Client: A phenylalanine sits on a helix of my target, a WYL domain-containing protein from Sphingomonas, and I have a nanobody design to go with it.

The target sequence: MTDTPAGDVPTVFEGIVRQRCLAATYNRTEVTLAPHIIYTRHGDLFIDGVVLERDGRPPKELKLGTFKLAGLTGLRLTPRAFKANPLFIPSDPKYADSTLMTVELG

The starting nanobody: QLQLVESGGGLVQAGGSMRLSCAASGSLDDYLFGWHRQAPGKQRELVAAIFGDITKADDSVKGRFTISRDNTKNTVYLQMNSLKVEDTAVYYCARIELSGTRARGYWGQGTQVTVSS

Computed backbone of the complex, before any changes:
Amino acid sequence: MTDTPAGDVPTVFEGIVRQRCLAATYNRTEVTLAPHIIYTRHGDLFIDGVVLERDGRPPKELKLGTFKLAGLTGLRLTPRAFKANPLFIPSDPKYADSTLMTVELG
Amino acid sequence: QLQLVESGGGLVQAGGSMRLSCAASGSLDDYLFGWHRQAPGKQRELVAAIFGDITKADDSVKGRFTISRDNTKNTVYLQMNSLKVEDTAVYYCARIELSGTRARGYWGQGTQVTVSS
């Protein structure tokens, strides 16, 4: 049995694969987000996801946001399920050659 | 010196199976491994990824391709079943070294898979 480090990346992978929302603090705001893809950009790790709550309240409009993993603190998996949102366009050129993991569509 | 050596590619008839291997010169622990492919005239795309016990296959190959690993042989596998002509591509093994919130990718030289009708 190997000792895989616990940490933010495995938590994001589990959220993406199992389609469970993540909770974290971002810019001093508690967010609940549906992680759709984790990818690299110039060596930094980024997550595009749909924010479902900010400080416990749903946003006025659902949007696909881009989050630098380094800016997400207190990151943890939640029991809240989600389905892939049409706002996520997996063929977007920004993801080419940089995708580490993405949600199942449909 | 880190090395990723792909093997197992070649010519196969549609509906057939093939297993690709990616031998790493060091431990598989703490690394994300992925199989990517690049068909002529297309961008390289992720096919499947494994990190620890977490695996994911792209929707285009889901149910047909399975990624796995054998830590005693330091080898990552891609089992490809029910192959289609559309699966024809150069397949690359990638190791993603994760350091905190940063990542660095290392790629093999690639192995050609050709699926004939």

Consultant: That is target F13, with numbering sequential along each chain. Every structure here, and every verdict on whether binding grows, fades or holds, is computed rather than measured. Each round mutates the baseline, the best nanobody so far.

Client: A103L, in CDR3: good idea or bad idea for binding?

Consultant: The starting nanobody has no reliable placement on the target, so its contacts are unknown. Bad idea; predicted binding drops. Leucine may be too bulky, and alanine stays.

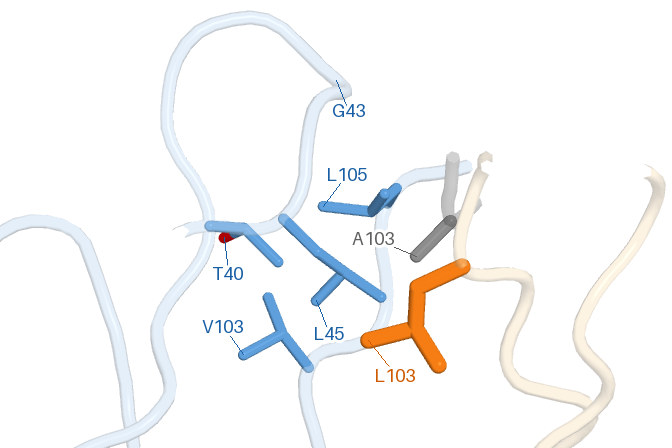
A103L with target T40, G43 and L45, showing the old side chain in gray, the new in orange and target residues in blue. Here and below, any dashes link polar atoms that lie close in one sampled model; a bond that most other predictions lack is treated as absent in the text.

Client: Which direction does affinity move with F51K in CDR2 plus L98H in CDR3?

Consultant: Downward, as modelled. Losing two hydrophobic side chains could be costly, but neither mutation can be blamed alone.

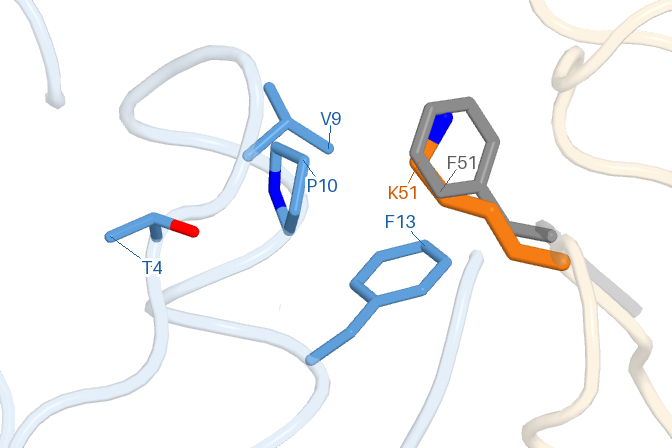
F51K with target V9, P10 and F13.

Client: With D30I in CDR1, would you call the binder stronger or weaker?

Consultant: Neither; it is predicted to be comparable. That charge seems dispensable, but ties leave the baseline unchanged.

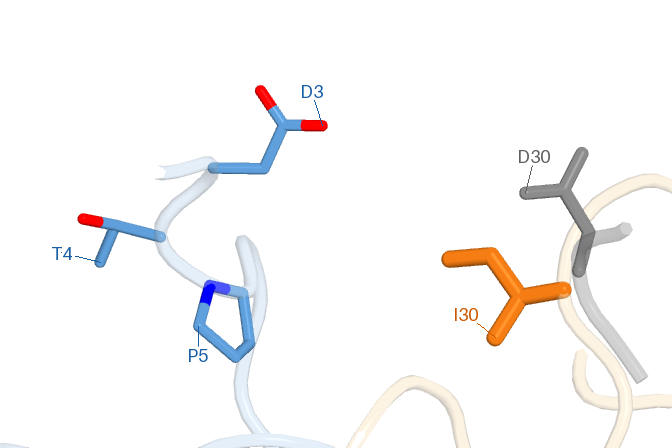
D30I with target D3, T4 and P5.

Client: Is D29A in CDR1 with T101S in CDR3 a good idea or a bad one?

Consultant: Neither, really. Computed binding holds steady, and the placement remains uncertain.

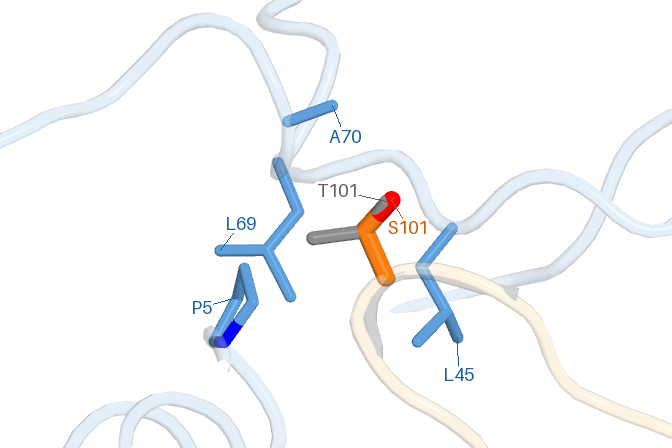
T101S with target L45, L69 and A70.

Client: Where does G52A, in CDR2, take affinity?

Consultant: Nowhere; the prediction stays put. An added methyl appears harmless.

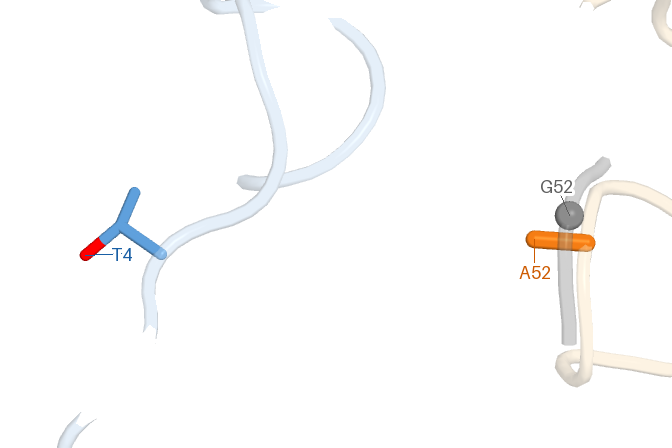
G52A with target T4.

Client: Stronger or weaker with I54R, also in CDR2?

Consultant: Weaker, by prediction. No dependable contacts explain it, though a long, charged side chain may suit this position poorly.

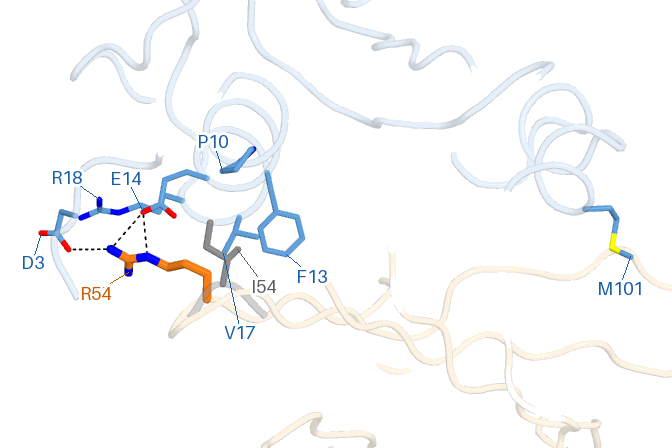
I54R with target F13, E14, V17 and R18.

Client: F51T: good idea or bad?

Consultant: Bad idea; modelled binding falls. The placement is still unresolved, but the aromatic ring may matter.

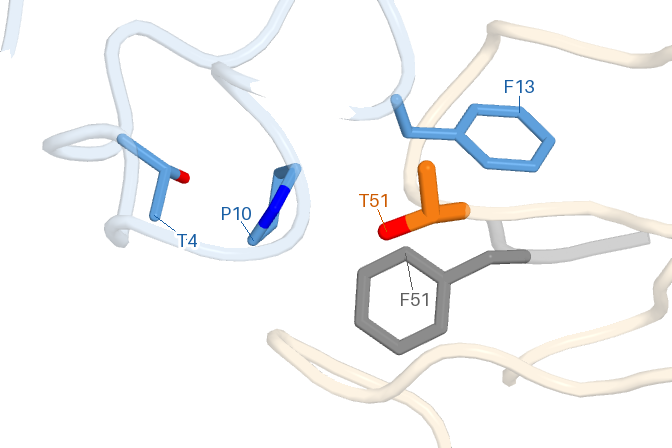
F51T with target P10 and F13.

Client: Which way does affinity go with D29A alone?

Consultant: It is expected to stay level, so this aspartate probably contributes little. The starting design remains the baseline.

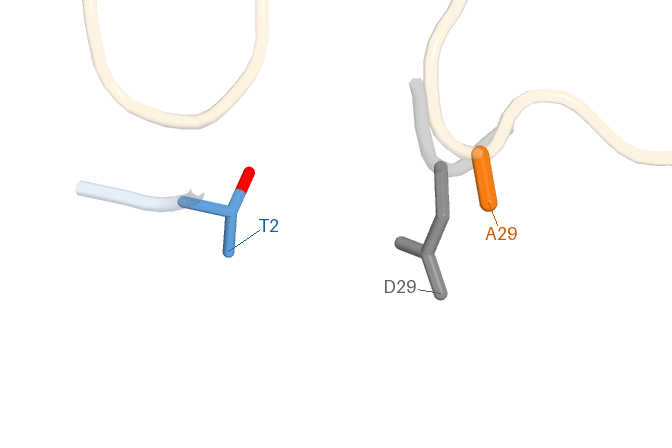
D29A with target T2.

Client: Would L32H in CDR1, together with T101S, make a stronger or weaker binder?

Consultant: Stronger, in the prediction, and both enter the baseline. The nanobody now has a credible placement. Its H32 lies against target F13 and L100 and hydrogen-bonds to the L100 backbone. Its S101 pairs backbone to backbone with target L45 and touches L69 and A70. Histidine offers a polar bond that leucine's side chain cannot, and T101S did nothing alongside D29A, so L32H may matter more, though it is never tried alone.

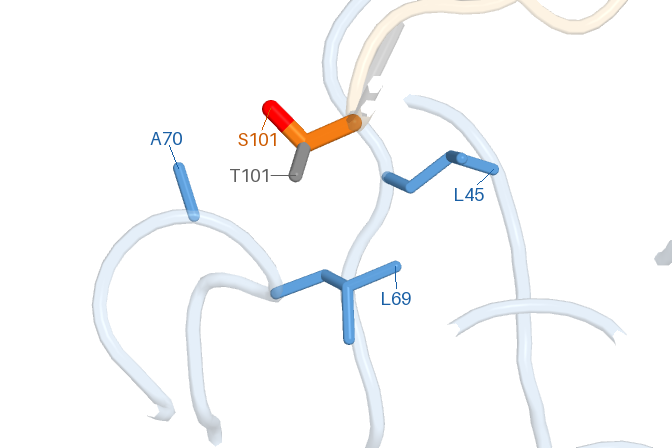
T101S with target L45, L69 and A70.

Client: Is I54L good or bad for binding?

Consultant: Binder I54 only grazes target P10, F13, E14 and V17. Good; predicted affinity rises, and leucine is kept. It settles against F13, E14 and V17, probably because branching farther from the backbone fits this helix face better.

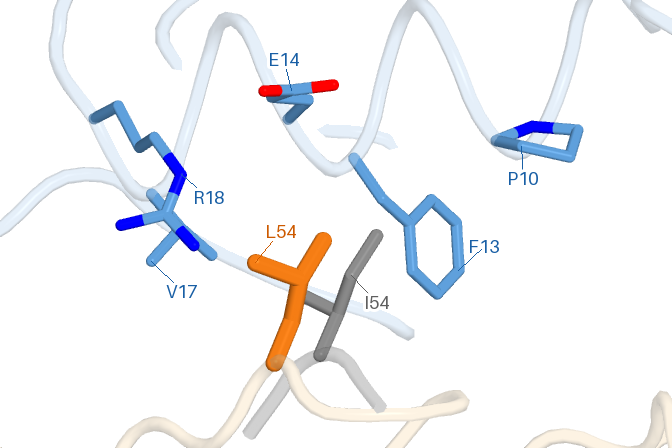
I54L with target P10, F13, E14 and V17.

Client: Which direction does affinity take with H32Y?

Consultant: Binder H32 has those contacts with target F13 and L100. Downward, as computed, so histidine stays. Tyrosine keeps the same partners and the hydrogen bond, so the contacts don't explain the loss.

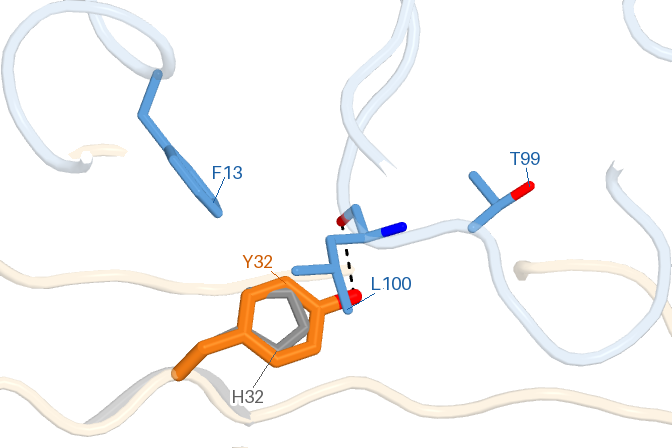
H32Y with target F13, T99 and L100.

Client: Would you call the binder stronger or weaker after F51Y?

Consultant: Binder F51 now rests on target P10 and F13. Neither; predicted binding is comparable, and phenylalanine remains. Tyrosine meets the same pair, suggesting that the ring does the work and the hydroxyl adds little.

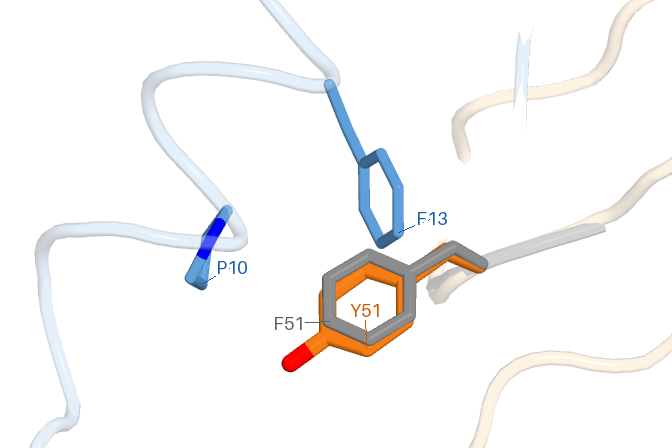
F51Y with target P10 and F13.

Client: K56R, in CDR2: good idea or bad?

Consultant: Binder K56 lies against target M101 and E104. Good idea; modelled affinity rises, and arginine joins the baseline. It touches the same residues, while binder Q43 loses contact with target A96. Its broader charged group may suit acidic E104, but the contacts show no clear cause.

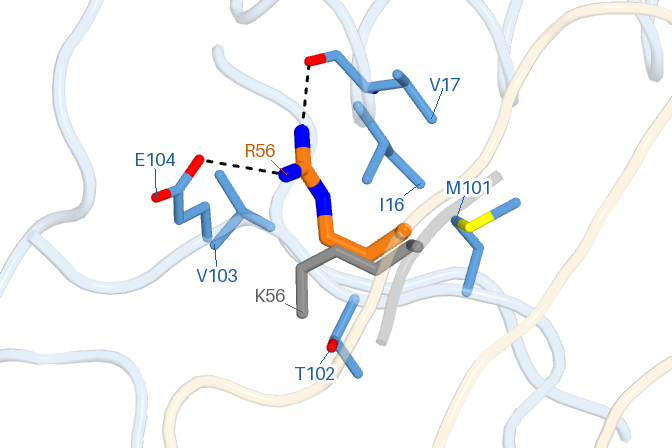
K56R with target M101, T102, V103 and E104.

Client: Where does affinity move in the round with G52E?

Consultant: Binder G52 has no consistent target partner. Nowhere, by prediction, so glycine stays. Glutamate brushes target P10 and binder F51 reaches target V9, apparently too little to matter.

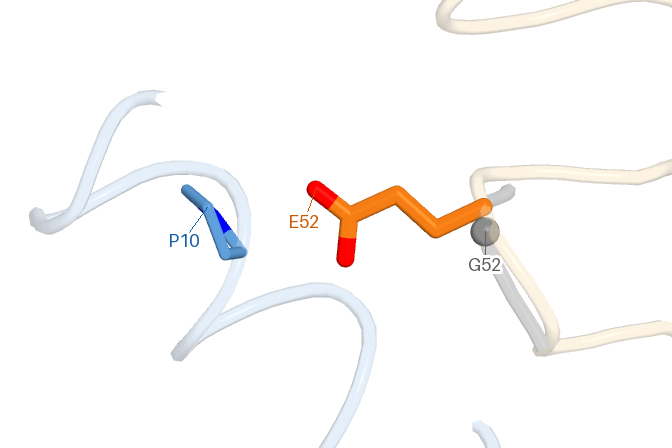
G52E with target P10.

Client: Does L54T give a stronger or weaker binder?

Consultant: Binder L54 covers target F13, E14 and V17. Far weaker, as predicted, and leucine stays. Threonine retains only V17, although binder Q43 regains target A96. A short, polar side chain probably leaves this largely hydrophobic patch poorly covered.

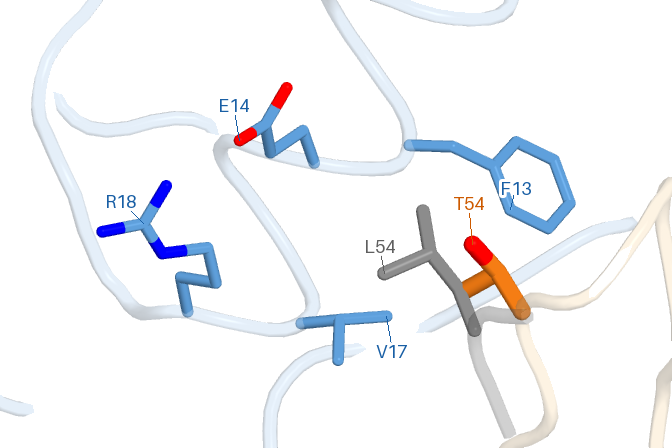
L54T with target F13, E14 and V17.

Client: G105F, in CDR3: good or bad for binding?

Consultant: Binder G105 makes no lasting contact with the target. Good; computed affinity rises, and the mutation is carried forward. The ring meets target T40, S98, T99 and L100, plausibly filling space that glycine leaves empty. Elsewhere, binder Q43 touches target A96, binder L98 reaches target A6, and binder G100 forms a backbone hydrogen bond with target P5, so the loop may also sit better.

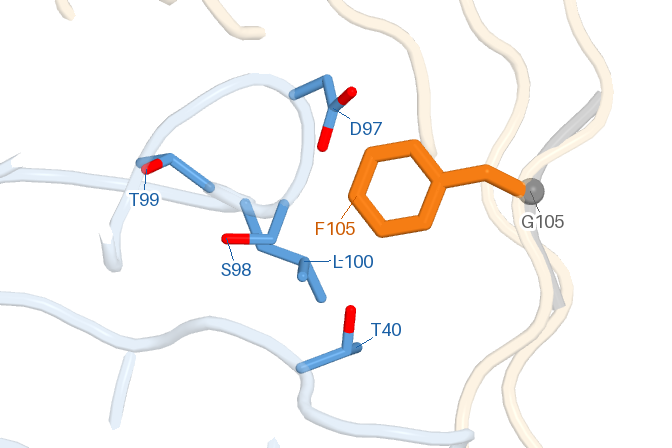
G105F with target T40, S98, T99 and L100.

Client: Which way does F33L, in CDR1, send affinity?

Consultant: Binder F33 has no regular contact with the target. Neither way, in the model, and the baseline stands. Leucine finds no partner either, which probably explains the indifference.

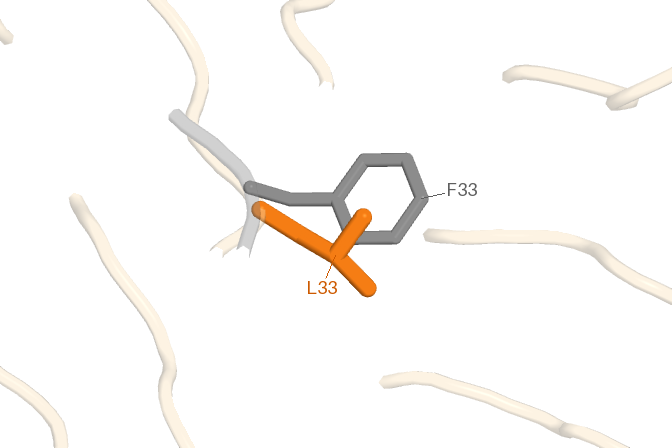
F33L, with no target residue close enough to draw.

Client: Stronger or weaker with T55I in CDR2 and I96V in CDR3?

Consultant: Binder T55 skims target V17, and binder I96 leans on target L100. Stronger, by prediction, and both are kept. I55 still only skims V17, and V96 still meets L100. The contacts don't account for the gain, and neither mutation can take sole credit.

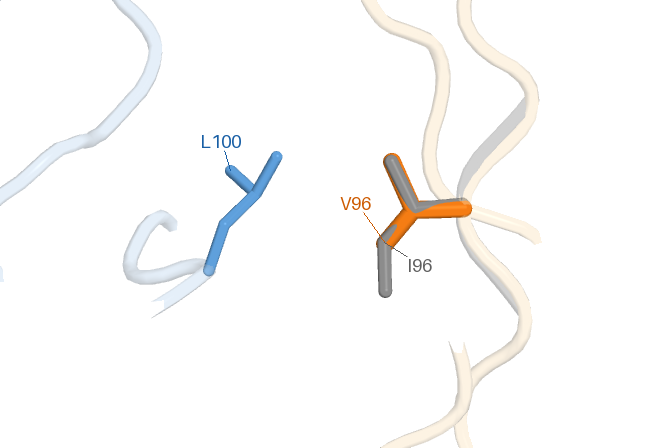
I96V with target L100.

Client: L98I: good idea or bad idea?

Consultant: Binder L98 touches target A6 and V9. Neither, really; predicted binding holds, and leucine remains. Isoleucine keeps V9 and trades A6 for F13 and L100, while binder G100 loses its bond to target P5. The gains and losses may cancel.

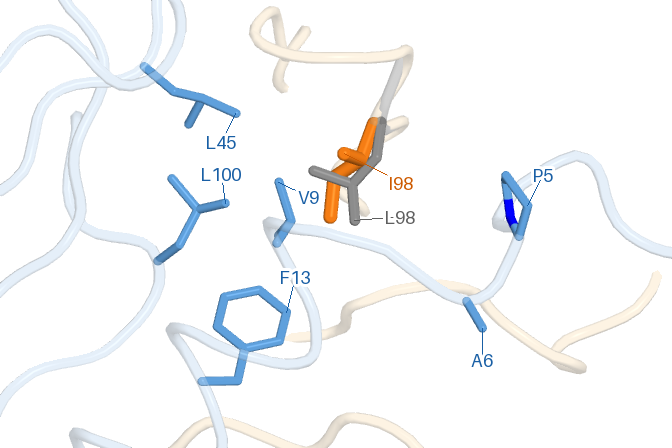
L98I with target P5, A6, V9, F13 and L100.

Client: Which design comes out best overall?

Consultant: The one carrying L32H, I54L, T55I, K56R, I96V, T101S and G105F. It is predicted to bind far better than the start, with a confidently modelled interface.

Its sequence: QLQLVESGGGLVQAGGSMRLSCAASGSLDDYHFGWHRQAPGKQRELVAAIFGDLIRADDSVKGRFTISRDNTKNTVYLQMNSLKVEDTAVYYCARVELSGSRARFYWGQGTQVTVSS

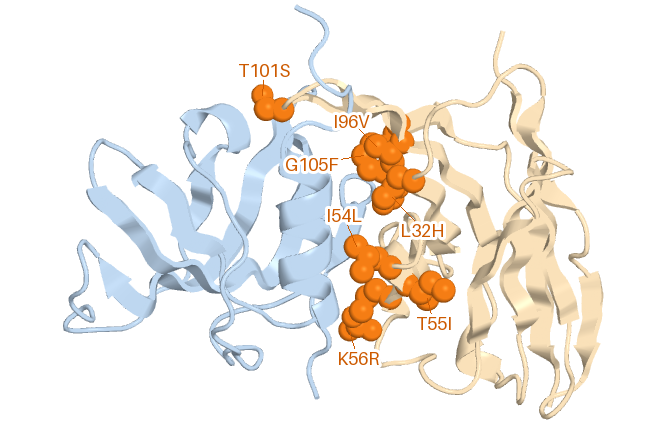
The whole final complex, with the target pale blue, the binder pale orange and side chains that differ from the start as orange spheres.

Client: So what does this target want from a binder?

Consultant: The predictions favor close hydrophobic cover of target F13 and L100. On the binder, that means a histidine at 32 bridging both, an aromatic ring at 51, and a leucine at 54 along the helix. Valine at 96, which arrives together with isoleucine at 55, and phenylalanine at 105 lie against target L100.

Polar contacts surround that core. In the final model, binder R56 hydrogen-bonds to the backbone of target T102 and V103. Binder D53, K62 and R102 form salt bridges with target R18, E104 and D44, respectively, while binder G100, S101 and A103 pair their backbones with target P5, L45 and G43.

The predictions argue against threonine at binder position 54 above all, and also against arginine there, threonine at 51, tyrosine at 32 and, at least in the starting design, leucine at 103. They favor added bulk where there appears to be room, as at 105, and keeping the side chains that already fit around target F13.